# Nanobody rounds against a DUF2513 domain-containing protein

The target is a DUF2513 domain-containing protein from Alphaproteobacteria, and the binder is a nanobody. The structures and rankings here are all computed predictions; nothing has been tested at the bench. Residues are numbered sequentially along each chain, not by an antibody scheme.

Target sequence: MADPENIARFKDMAGRLLGALYATHPESQFADASLIFGDDEPSGADQNLFDDTVGYLVENGYLTAIPPQDIRLNDRSFDVLQKPNPITPQESIGSSLATWAADTTSEIGRGVAAQAAGAALSLLYSVIKSGS

Starting design: QVQLVESGGGLVQAGGSLRLSCTASGRTSDIYFMAWFRQAPGKEREFLATVWWRTGLTYYMDSVKGRFTISRDKGKNTVYLQMDSLKPEDTAVYYCTAGLRGEGRPYYWGQGTQVTVSS

The two are predicted to dock like this:
Amino acid sequence: MADPENIARFKDMAGRLLGALYATHPESQFADASLIFGDDEPSGADQNLFDDTVGYLVENGYLTAIPPQDIRLNDRSFDVLQKPNPITPQESIGSSLATWAADTTSEIGRGVAAQAAGAALSLLYSVIKSGS
Amino acid sequence: QVQLVESGGGLVQAGGSLRLSCTASGRTSDIYFMAWFRQAPGKEREFLATVWWRTGLTYYMDSVKGRFTISRDKGKNTVYLQMDSLKPEDTAVYYCTAGLRGEGRPYYWGQGTQVTVSS
């Protein structure tokens, strides 16, 4: 059940991003890597992954783009993120991602937290695609 | 720091077309997005279109969707606005703007180029 590295990195980045946006919803956020890395400088590869992840999430109906460069969870994503996390059902999916994203110090796509975020993201994909 | 220079404005009859260009110079490797706004006399500056620099994703104000097309040439650090089916209400000063990675919402702005659509 291990994802290839590129998928693991994408799911990690997406989970961090969704968690960060859930924590500030409904306030729009400038779509900048500082949402994930704060004051730390991301590597070039991590910067590119951030940009591509935001683009993917907007294009596939997870985020609303608010021009010129802001993003926010759309209504369907926010509704899904409020559902119980199947791995930690005492929390919502969104709360689990927000806590993990705020606490993680691991490299993108590494460690146990990436797998938990990946599971939550896989559920989000399934629900959004089936309920579209 | 980035400097932005717009060009391509002018006088055009209703139904006509214009292509605006905006070229960035300075710290262009950090460009995150470029966008077009306009401001008609006595009105607030309004968003028209944006292009996200790496991904090429574009977004438009509804009133110009289908008539205006934003595009970019990353090699020339240039954004374009193709304006078709122009109407007198499109008369305005058109501004280019750019945001840089890591600098947040303060944007760099060009001096603007006048577009006048005669009826």
């Amino acid at each position: 059940m291990a994802d290839p590295e590129n998928i693991a990195r994408f799911k990690d980045m997406a989970g961090r991003l969704l968690g960060a946006l859930y924590a500030t919803h409904p306030e729009s956020q400038f779509a900048d890597a500082s949402l994930i890395f704060g004051d730390d400088e991301p590597s070039g590869a991590d910067q590119n992954l951030f940009d591509d992840t935001v683009g993917y999430l907007v294009e596939n109906g997870y985020l609303t783009a608010i021009p010129p460069q802001d993003i926010r969870l759309n209504d369907r994503s926010f509704d899904v993120l409020q559902k119980p996390n199947p791995i930690t059902p005492q929390e919502s999916i969104g709360s689990s991602l927000a806590t993990w994203a705020a606490d993680t110090t691991s490299e993108i796509g590494r460690g146990v937290a990436a797998q938990a975020a990946g599971a939550a993201l896989s559920l989000l994909y399934s629900v959004i695609k089936s309920g579209s | 720091q980035v400097q932005l220079v717009e060009s391509g404005g002018g006088l055009v009859q209703a139904g006509g077309s214009l292509r605006l260009s905006c070229t960035a110079s300075g710290r262009t490797s950090d460009i995150y997005f470029m966008a077009w706004f306009r401001q008609a006399p006595g009105k607030e500056r309004e968003f028209l279109a944006t292009v996200w620099w790496r991904t090429g994703l574009t977004y438009y104000m509804d009133s110009v969707k289908g008539r205006f097309t934003i595009s970019r040439d990353k090699g020339k650090n240039t954004v374009y606005l193709q304006m078709d089916s122009l109407k007198p209400e499109d008369t305005a000063v058109y501004y280019c703007t750019a945001g840089l990675r890591g600098e947040g919402r303060p944007y760099y702005w060009g001096q603007g180029t006048q577009v006048t659509v005669s009826s």

The starting design sat across a helical stretch of the target (Gln47 to Glu59) and a neighboring loop and strand region (Ser28 to Asp32, Ala65 to Ile71). In CDR1, Tyr32 and Phe33 met the target's Phe30 and Gln69. In CDR2, Thr50 and Trp52 engaged Pro68, Arg54 paired with Asp52, and Leu57 and Tyr59 covered Val58 and its surroundings. In CDR3, Arg101 lay on Gln47, Gly102 bonded to Asp32 through its backbone, and Arg105 formed a salt bridge with Asp70. Each round below was compared with the incumbent, the best design up to that point.

## Round 1: Thr50→Met + Gly104→Leu + Arg105→Val

Binder Thr50, in CDR2, lay against the target's Pro68 and its side chain hydrogen-bonded to that residue's backbone. In CDR3, Gly104 only grazed Phe30, while Arg105 contacted Phe30, hydrogen-bonded to the backbone of Ser28 and paired with Asp70.

With these changes engineered in, the target was predicted to find the binder a far looser partner, and the incumbent stayed. The model gave no trustworthy placement, so there are no new contacts to read. Valine cannot replace arginine's charge opposite Asp70, a likely contributor, but the three changes were not separated.

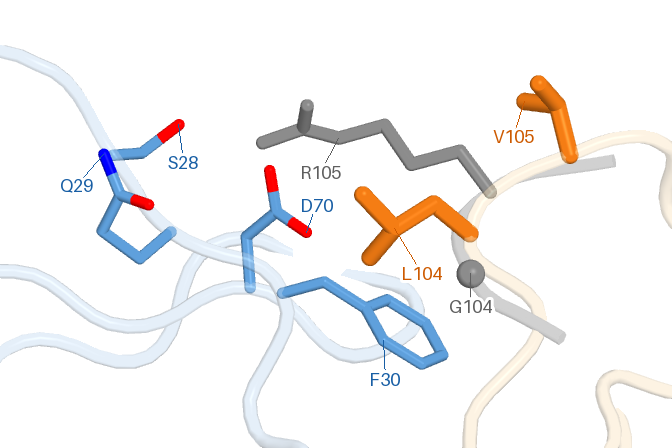
Arg105→Val and Gly104→Leu laid onto the earlier pose, old side chains gray and new ones orange, with the target's Ser28, Gln29, Phe30 and Asp70 in blue. Dashes in these pictures mark polar contacts in a single prediction; only those that persist from model to model count as bonds in the text.

## Round 2: Trp52→Leu + Arg101→Glu + Gly104→Phe

Trp52, in CDR2, touched the target's Val54, Ala65, Gln69 and Ile71, with hydrogen bonds to Gln69 and the backbone of Pro68. Arg101, in CDR3, rested on Gln47, and Gly104 again only brushed Phe30.

The triple variant showed much poorer predicted binding, so it was dropped. Its pose was too uncertain to give contacts. Leucine lacks tryptophan's breadth and hydrogen-bonding ability, and glutamate reverses arginine's charge near an acidic helix; either may have hurt, but the round cannot say which.

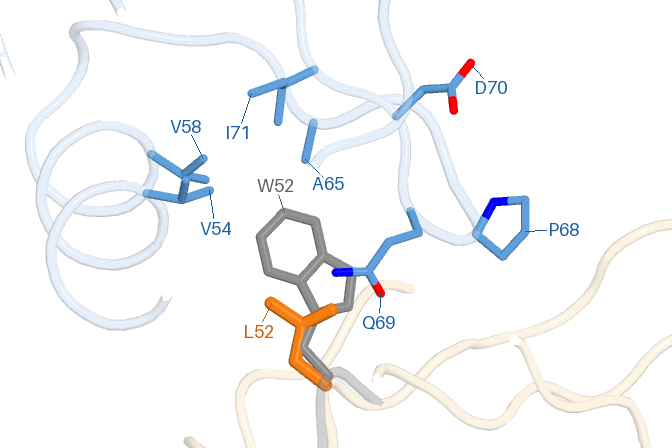
Trp52→Leu laid onto the earlier pose, with the target's Val54, Val58, Ala65, Pro68, Gln69, Asp70 and Ile71.

## Round 3: Tyr59→Leu

Tyr59, near the end of CDR2, lay against the target's Val58 and Ala65.

The predicted outcome of Tyr59→Leu was a plain gain in binding to the target, and it became the incumbent. Leu59 kept Ala65 and exchanged Val58 for Pro67. The likely reason is that a wholly greasy side chain suits this nonpolar patch better than one carrying a hydroxyl.

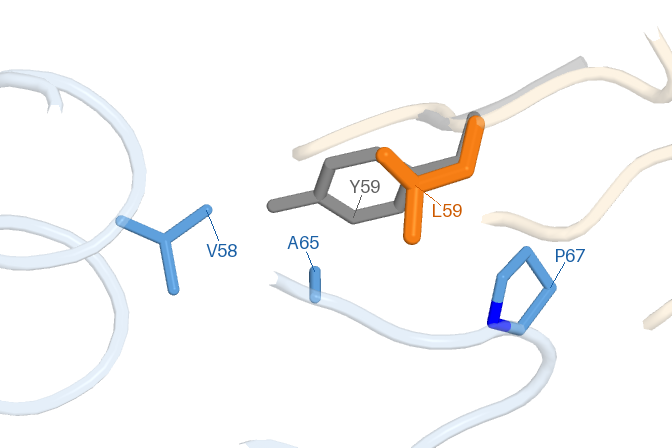
Tyr59→Leu, with the target's Val58, Ala65 and Pro67.

## Round 4: Tyr32→Phe + Thr50→Arg + Arg54→Asn

Tyr32, in CDR1, touched the target's Phe30, Ala31, Asp32 and Gln69, and hydrogen-bonded to Asp51 and the backbone of Ala31. Thr50 held Pro68 as before. Arg54, in CDR2, contacted Asn48 and Asp51, hydrogen-bonded to Asn48 and formed a salt bridge with Asp52.

Scored by prediction, the verdict was a large loss, and the incumbent stood. No dependable pose emerged. Asparagine has no charge with which to answer Asp52, which may have mattered, though the other two changes could be equally responsible.

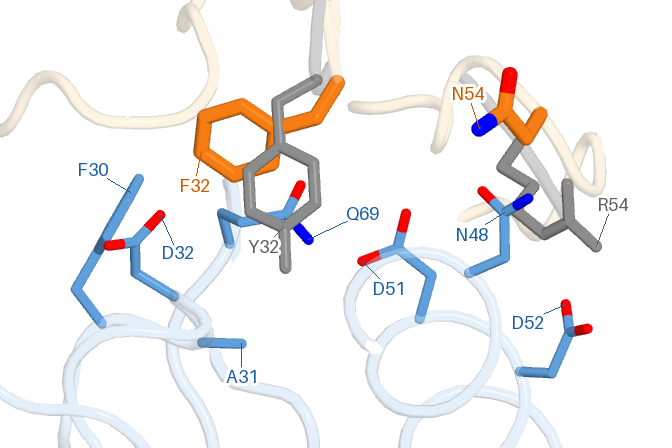
Tyr32→Phe and Arg54→Asn laid onto the earlier pose, with the target's Phe30, Ala31, Asp32, Asn48, Asp51, Asp52 and Gln69.

## Round 5: Leu57→Ile

Leu57, in CDR2, contacted the target's Val58 and Glu59 in the incumbent.

The variant's engagement with the target was predicted to intensify, a plain improvement, and Ile57 was carried forward. It touched Gly55 and Glu59 instead. The two side chains match in size and greasiness, and this small shift in contacts does not explain the gain.

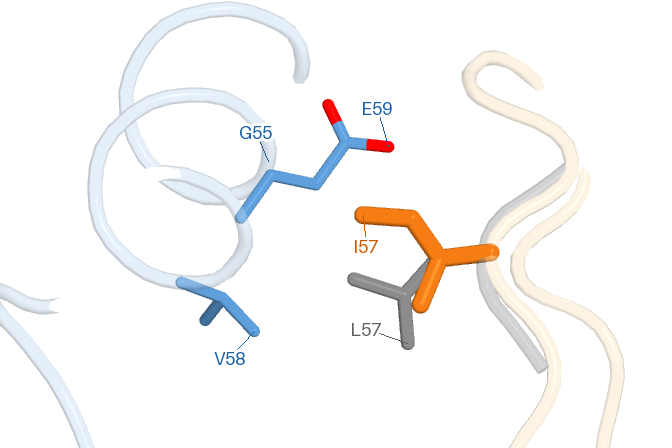
Leu57→Ile, with the target's Gly55, Val58 and Glu59.

## Round 6: Leu59→Pro

Leu59, introduced in round 3, covered the target's Ala65 and Pro67.

With proline here, the binder was predicted to be a looser partner, a plain loss, and Leu59 was kept. Pro59 made only faint contact with Ala65 and Pro67, and Arg105 lost its contact with Phe30. Proline's smaller side chain probably left the patch poorly covered.

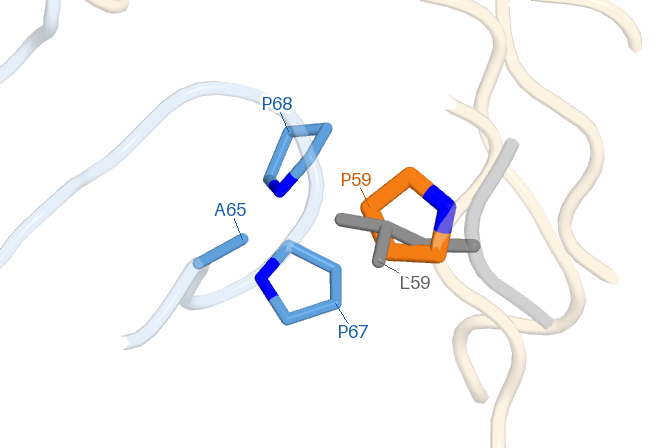
Leu59→Pro, with the target's Ala65, Pro67 and Pro68.

## Round 7: Tyr32→Leu + Gly102→Ser + Tyr107→Leu

Tyr32 now touched the target's Phe30, Ala31, Asp51 and Gln69, with a hydrogen bond to the backbone of Ala31. In CDR3, Gly102 offered a backbone hydrogen bond to Asp32, and Tyr107 lay on Pro68.

The triple variant showed far better predicted binding and became the incumbent. Leu32 contacted Phe30, Asp32 and Gln69; Ser102 kept the backbone bond to Asp32; Leu107 had no lasting contact. Elsewhere, Ile57 gained Val58, and Arg101 gained a hydrogen bond to Asn48 while Arg54 lost one. These exchanges do not account for so large a gain, and none of the three changes can claim it alone.

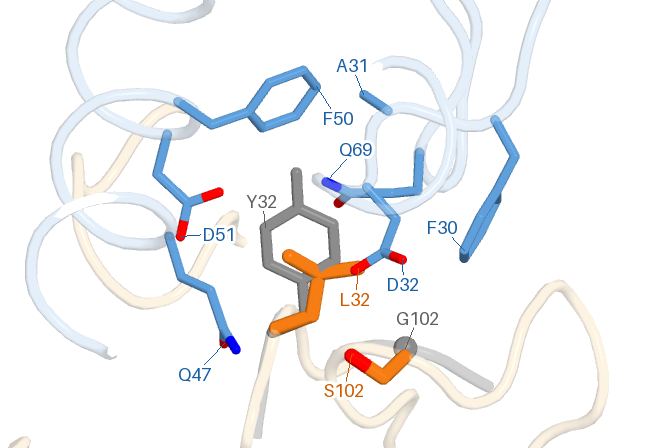
Tyr32→Leu and Gly102→Ser, with the target's Phe30, Ala31, Asp32, Gln47, Phe50, Asp51 and Gln69.

## Round 8: Trp52→Phe

Trp52 touched the target's Val54, Val58, Ala65 and Gln69, and hydrogen-bonded to Gln69 and the backbone of Pro68.

The predicted outcome of Trp52→Phe was a plain loss of binding to the target, so tryptophan stayed. Phe52 kept contact with Gln69 alone. Phenylalanine is aromatic, but it is smaller and its side chain cannot form those hydrogen bonds, which probably explains the drop.

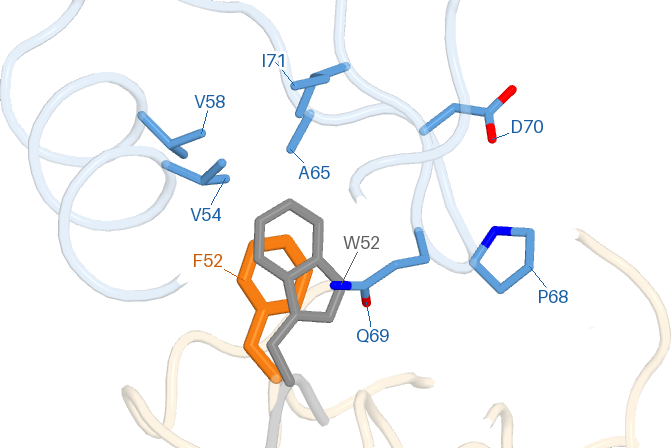
Trp52→Phe, with the target's Val54, Val58, Ala65, Pro68, Gln69, Asp70 and Ile71.

## Round 9: Leu59→Phe

Leu59 still covered the target's Ala65 and Pro67.

Scored by prediction, the verdict was neutral, and the incumbent was retained. Phe59 held both residues and added Val58. Arg54 and Arg105 gained hydrogen bonds, to Asn48 and to the backbone of Ser28, while Ile57 lost Val58 and Arg101 lost its bond to Asn48. The patch seems to accept either greasy shape, with gains and losses roughly balancing.

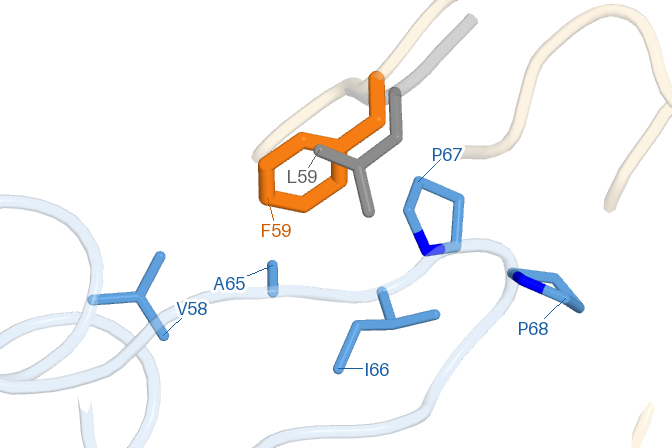
Leu59→Phe, with the target's Val58, Ala65, Ile66, Pro67 and Pro68.

## Round 10: Ser102→Tyr

Ser102, in CDR3, met the target through its backbone hydrogen bond to Asp32.

The variant's predicted engagement with the target held steady, and Ser102 remained. Tyr102 kept that bond, spread over Ala33, Ser34, Glu41, Pro42 and Gln47, and hydrogen-bonded to the backbone of Gly38. The contacts do not show why so much added surface earned nothing.

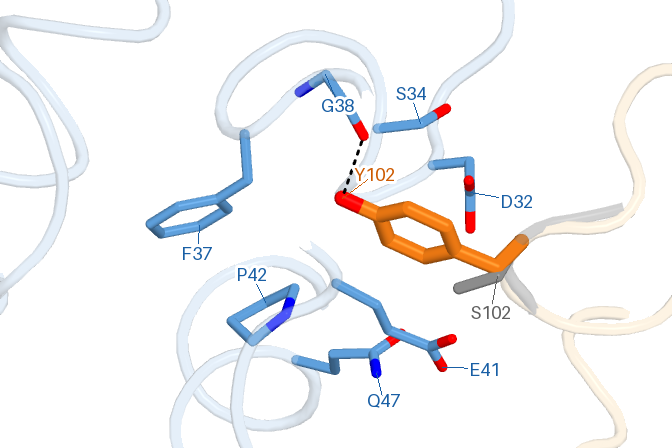
Ser102→Tyr, with the target's Asp32, Ser34, Phe37, Gly38, Glu41, Pro42 and Gln47.

## Round 11: Thr50→Ile

Thr50 touched the target's Pro68 and hydrogen-bonded to its backbone.

With this single change, the target was predicted to find the binder a far looser partner, and threonine was kept. The pose was too unsure to read. Isoleucine is greasy and has no hydroxyl, so the lost hydrogen bond is the likely cause.

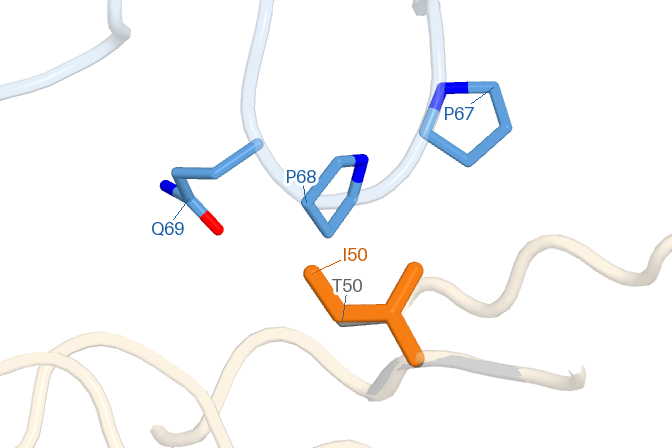
Thr50→Ile laid onto the earlier pose, with the target's Pro67, Pro68 and Gln69.

## Round 12: Arg101→Asn

Arg101, in CDR3, contacted the target's Gln47, hydrogen-bonded to Asn48 and formed a salt bridge with Asp51.

The Arg101→Asn variant showed much poorer predicted binding, and the incumbent held. The model offered no reliable pose. Asparagine is shorter and uncharged, so losing the attraction to Asp51 is the probable reason.

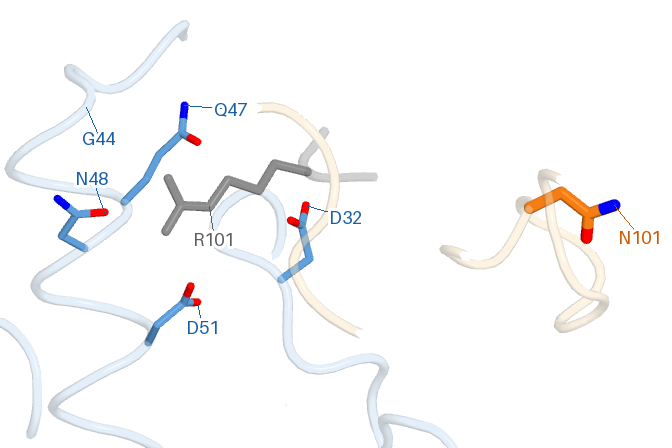
Arg101→Asn laid onto the earlier pose, with the target's Asp32, Gly44, Gln47, Asn48 and Asp51.

## Round 13: Leu32→Asp

Leu32, in CDR1, touched the target's Phe30, Asp32 and Gln69.

The predicted outcome of Leu32→Asp was a large loss of binding to the target, and Leu32 stayed. Asp32 of the binder kept only Phe30 and sat near the target's own Asp32, where like charges probably repelled. Trp52 gained Ala31 but lost Val58 and its hydrogen bond to Gln69; Phe47 lost Pro68. Arg54 gained a salt bridge with Asp51, and Thr55 a contact with it, without rescuing the ranking.

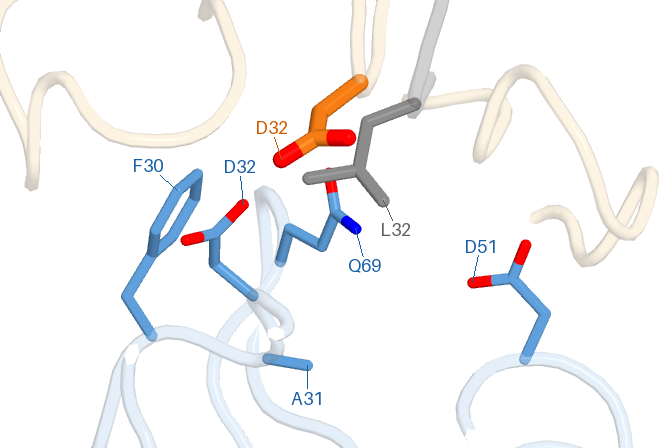
Leu32→Asp, with the target's Phe30, Ala31, Asp32, Asp51 and Gln69.

## Round 14: Ile57→Ala

Ile57 touched the target's Gly55, Val58 and Glu59.

Scored by prediction, the verdict was a large loss, and Ile57 was kept. No firm pose was available. Alanine is much smaller, so the helix probably lost greasy cover here.

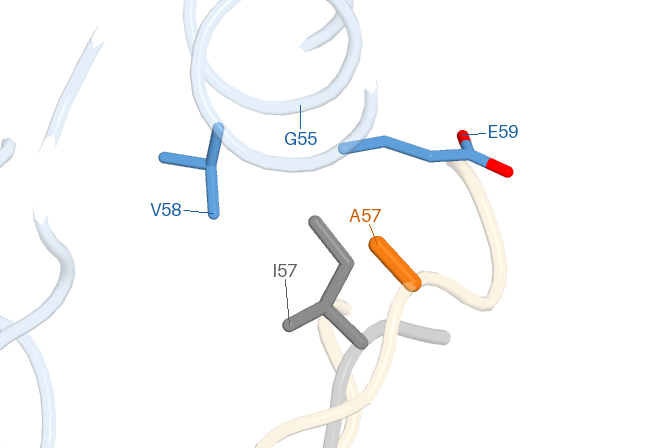
Ile57→Ala laid onto the earlier pose, with the target's Gly55, Val58 and Glu59.

## Round 15: Thr55→Tyr

Thr55, in CDR2, made only glancing contact with the target's Asp51, Asp52 and Gly55.

The variant's engagement with the target was predicted to remain steady, and the incumbent was unchanged. Tyr55 reached Asp52, Gly55, Tyr56 and Glu59, and hydrogen-bonded to Glu59. Why these additions brought no gain is not evident from the contacts.

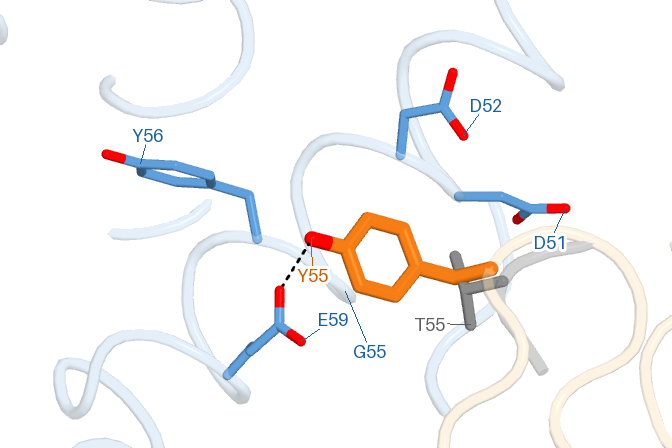
Thr55→Tyr, with the target's Asp51, Asp52, Gly55, Tyr56 and Glu59.

## The final design

The overall best was the design from round 7, carrying Tyr32→Leu, Leu57→Ile, Tyr59→Leu, Gly102→Ser and Tyr107→Leu. It was predicted to bind far better than the start.

Final design: QVQLVESGGGLVQAGGSLRLSCTASGRTSDILFMAWFRQAPGKEREFLATVWWRTGITLYMDSVKGRFTISRDKGKNTVYLQMDSLKPEDTAVYYCTAGLRSEGRPLYWGQGTQVTVSS

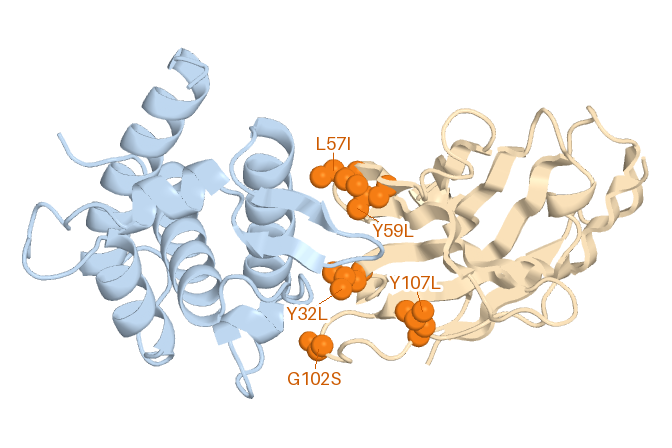
The whole final complex, target pale blue and binder pale orange, with the side chains that differ from the start as orange spheres.

## What this target wants from a binder

The predictions favor a greasy center with positive charge beside it. At position 52, they favor tryptophan, which combines broad contact with hydrogen bonds to Gln69 and Pro68; phenylalanine alone was worse. Position 50 favors a small side chain with a hydroxyl for the backbone of Pro68, since isoleucine alone brought a large loss. Position 57 wants a branched greasy residue over Val58, not alanine. Position 59 takes leucine or phenylalanine about equally, but not proline.

Arginine at 101 suits the acidic helix around Asp51, and asparagine there was costly. Arginines 54 and 105 face Asp52 and Asp70 and look worth keeping, though they were replaced only alongside other changes. At position 32, leucine belonged to the best combination and aspartate failed badly beside the target's Asp32, so negative charge is best avoided there. Larger residues at 104 appeared only in losing combinations, which leaves that position unsettled.

Extra contact was not enough by itself: tyrosine at 55 or 102 touched more of the target without a predicted gain. The safer course is to protect the matched contacts at 50, 52, 57 and 101 before adding surface at the edges.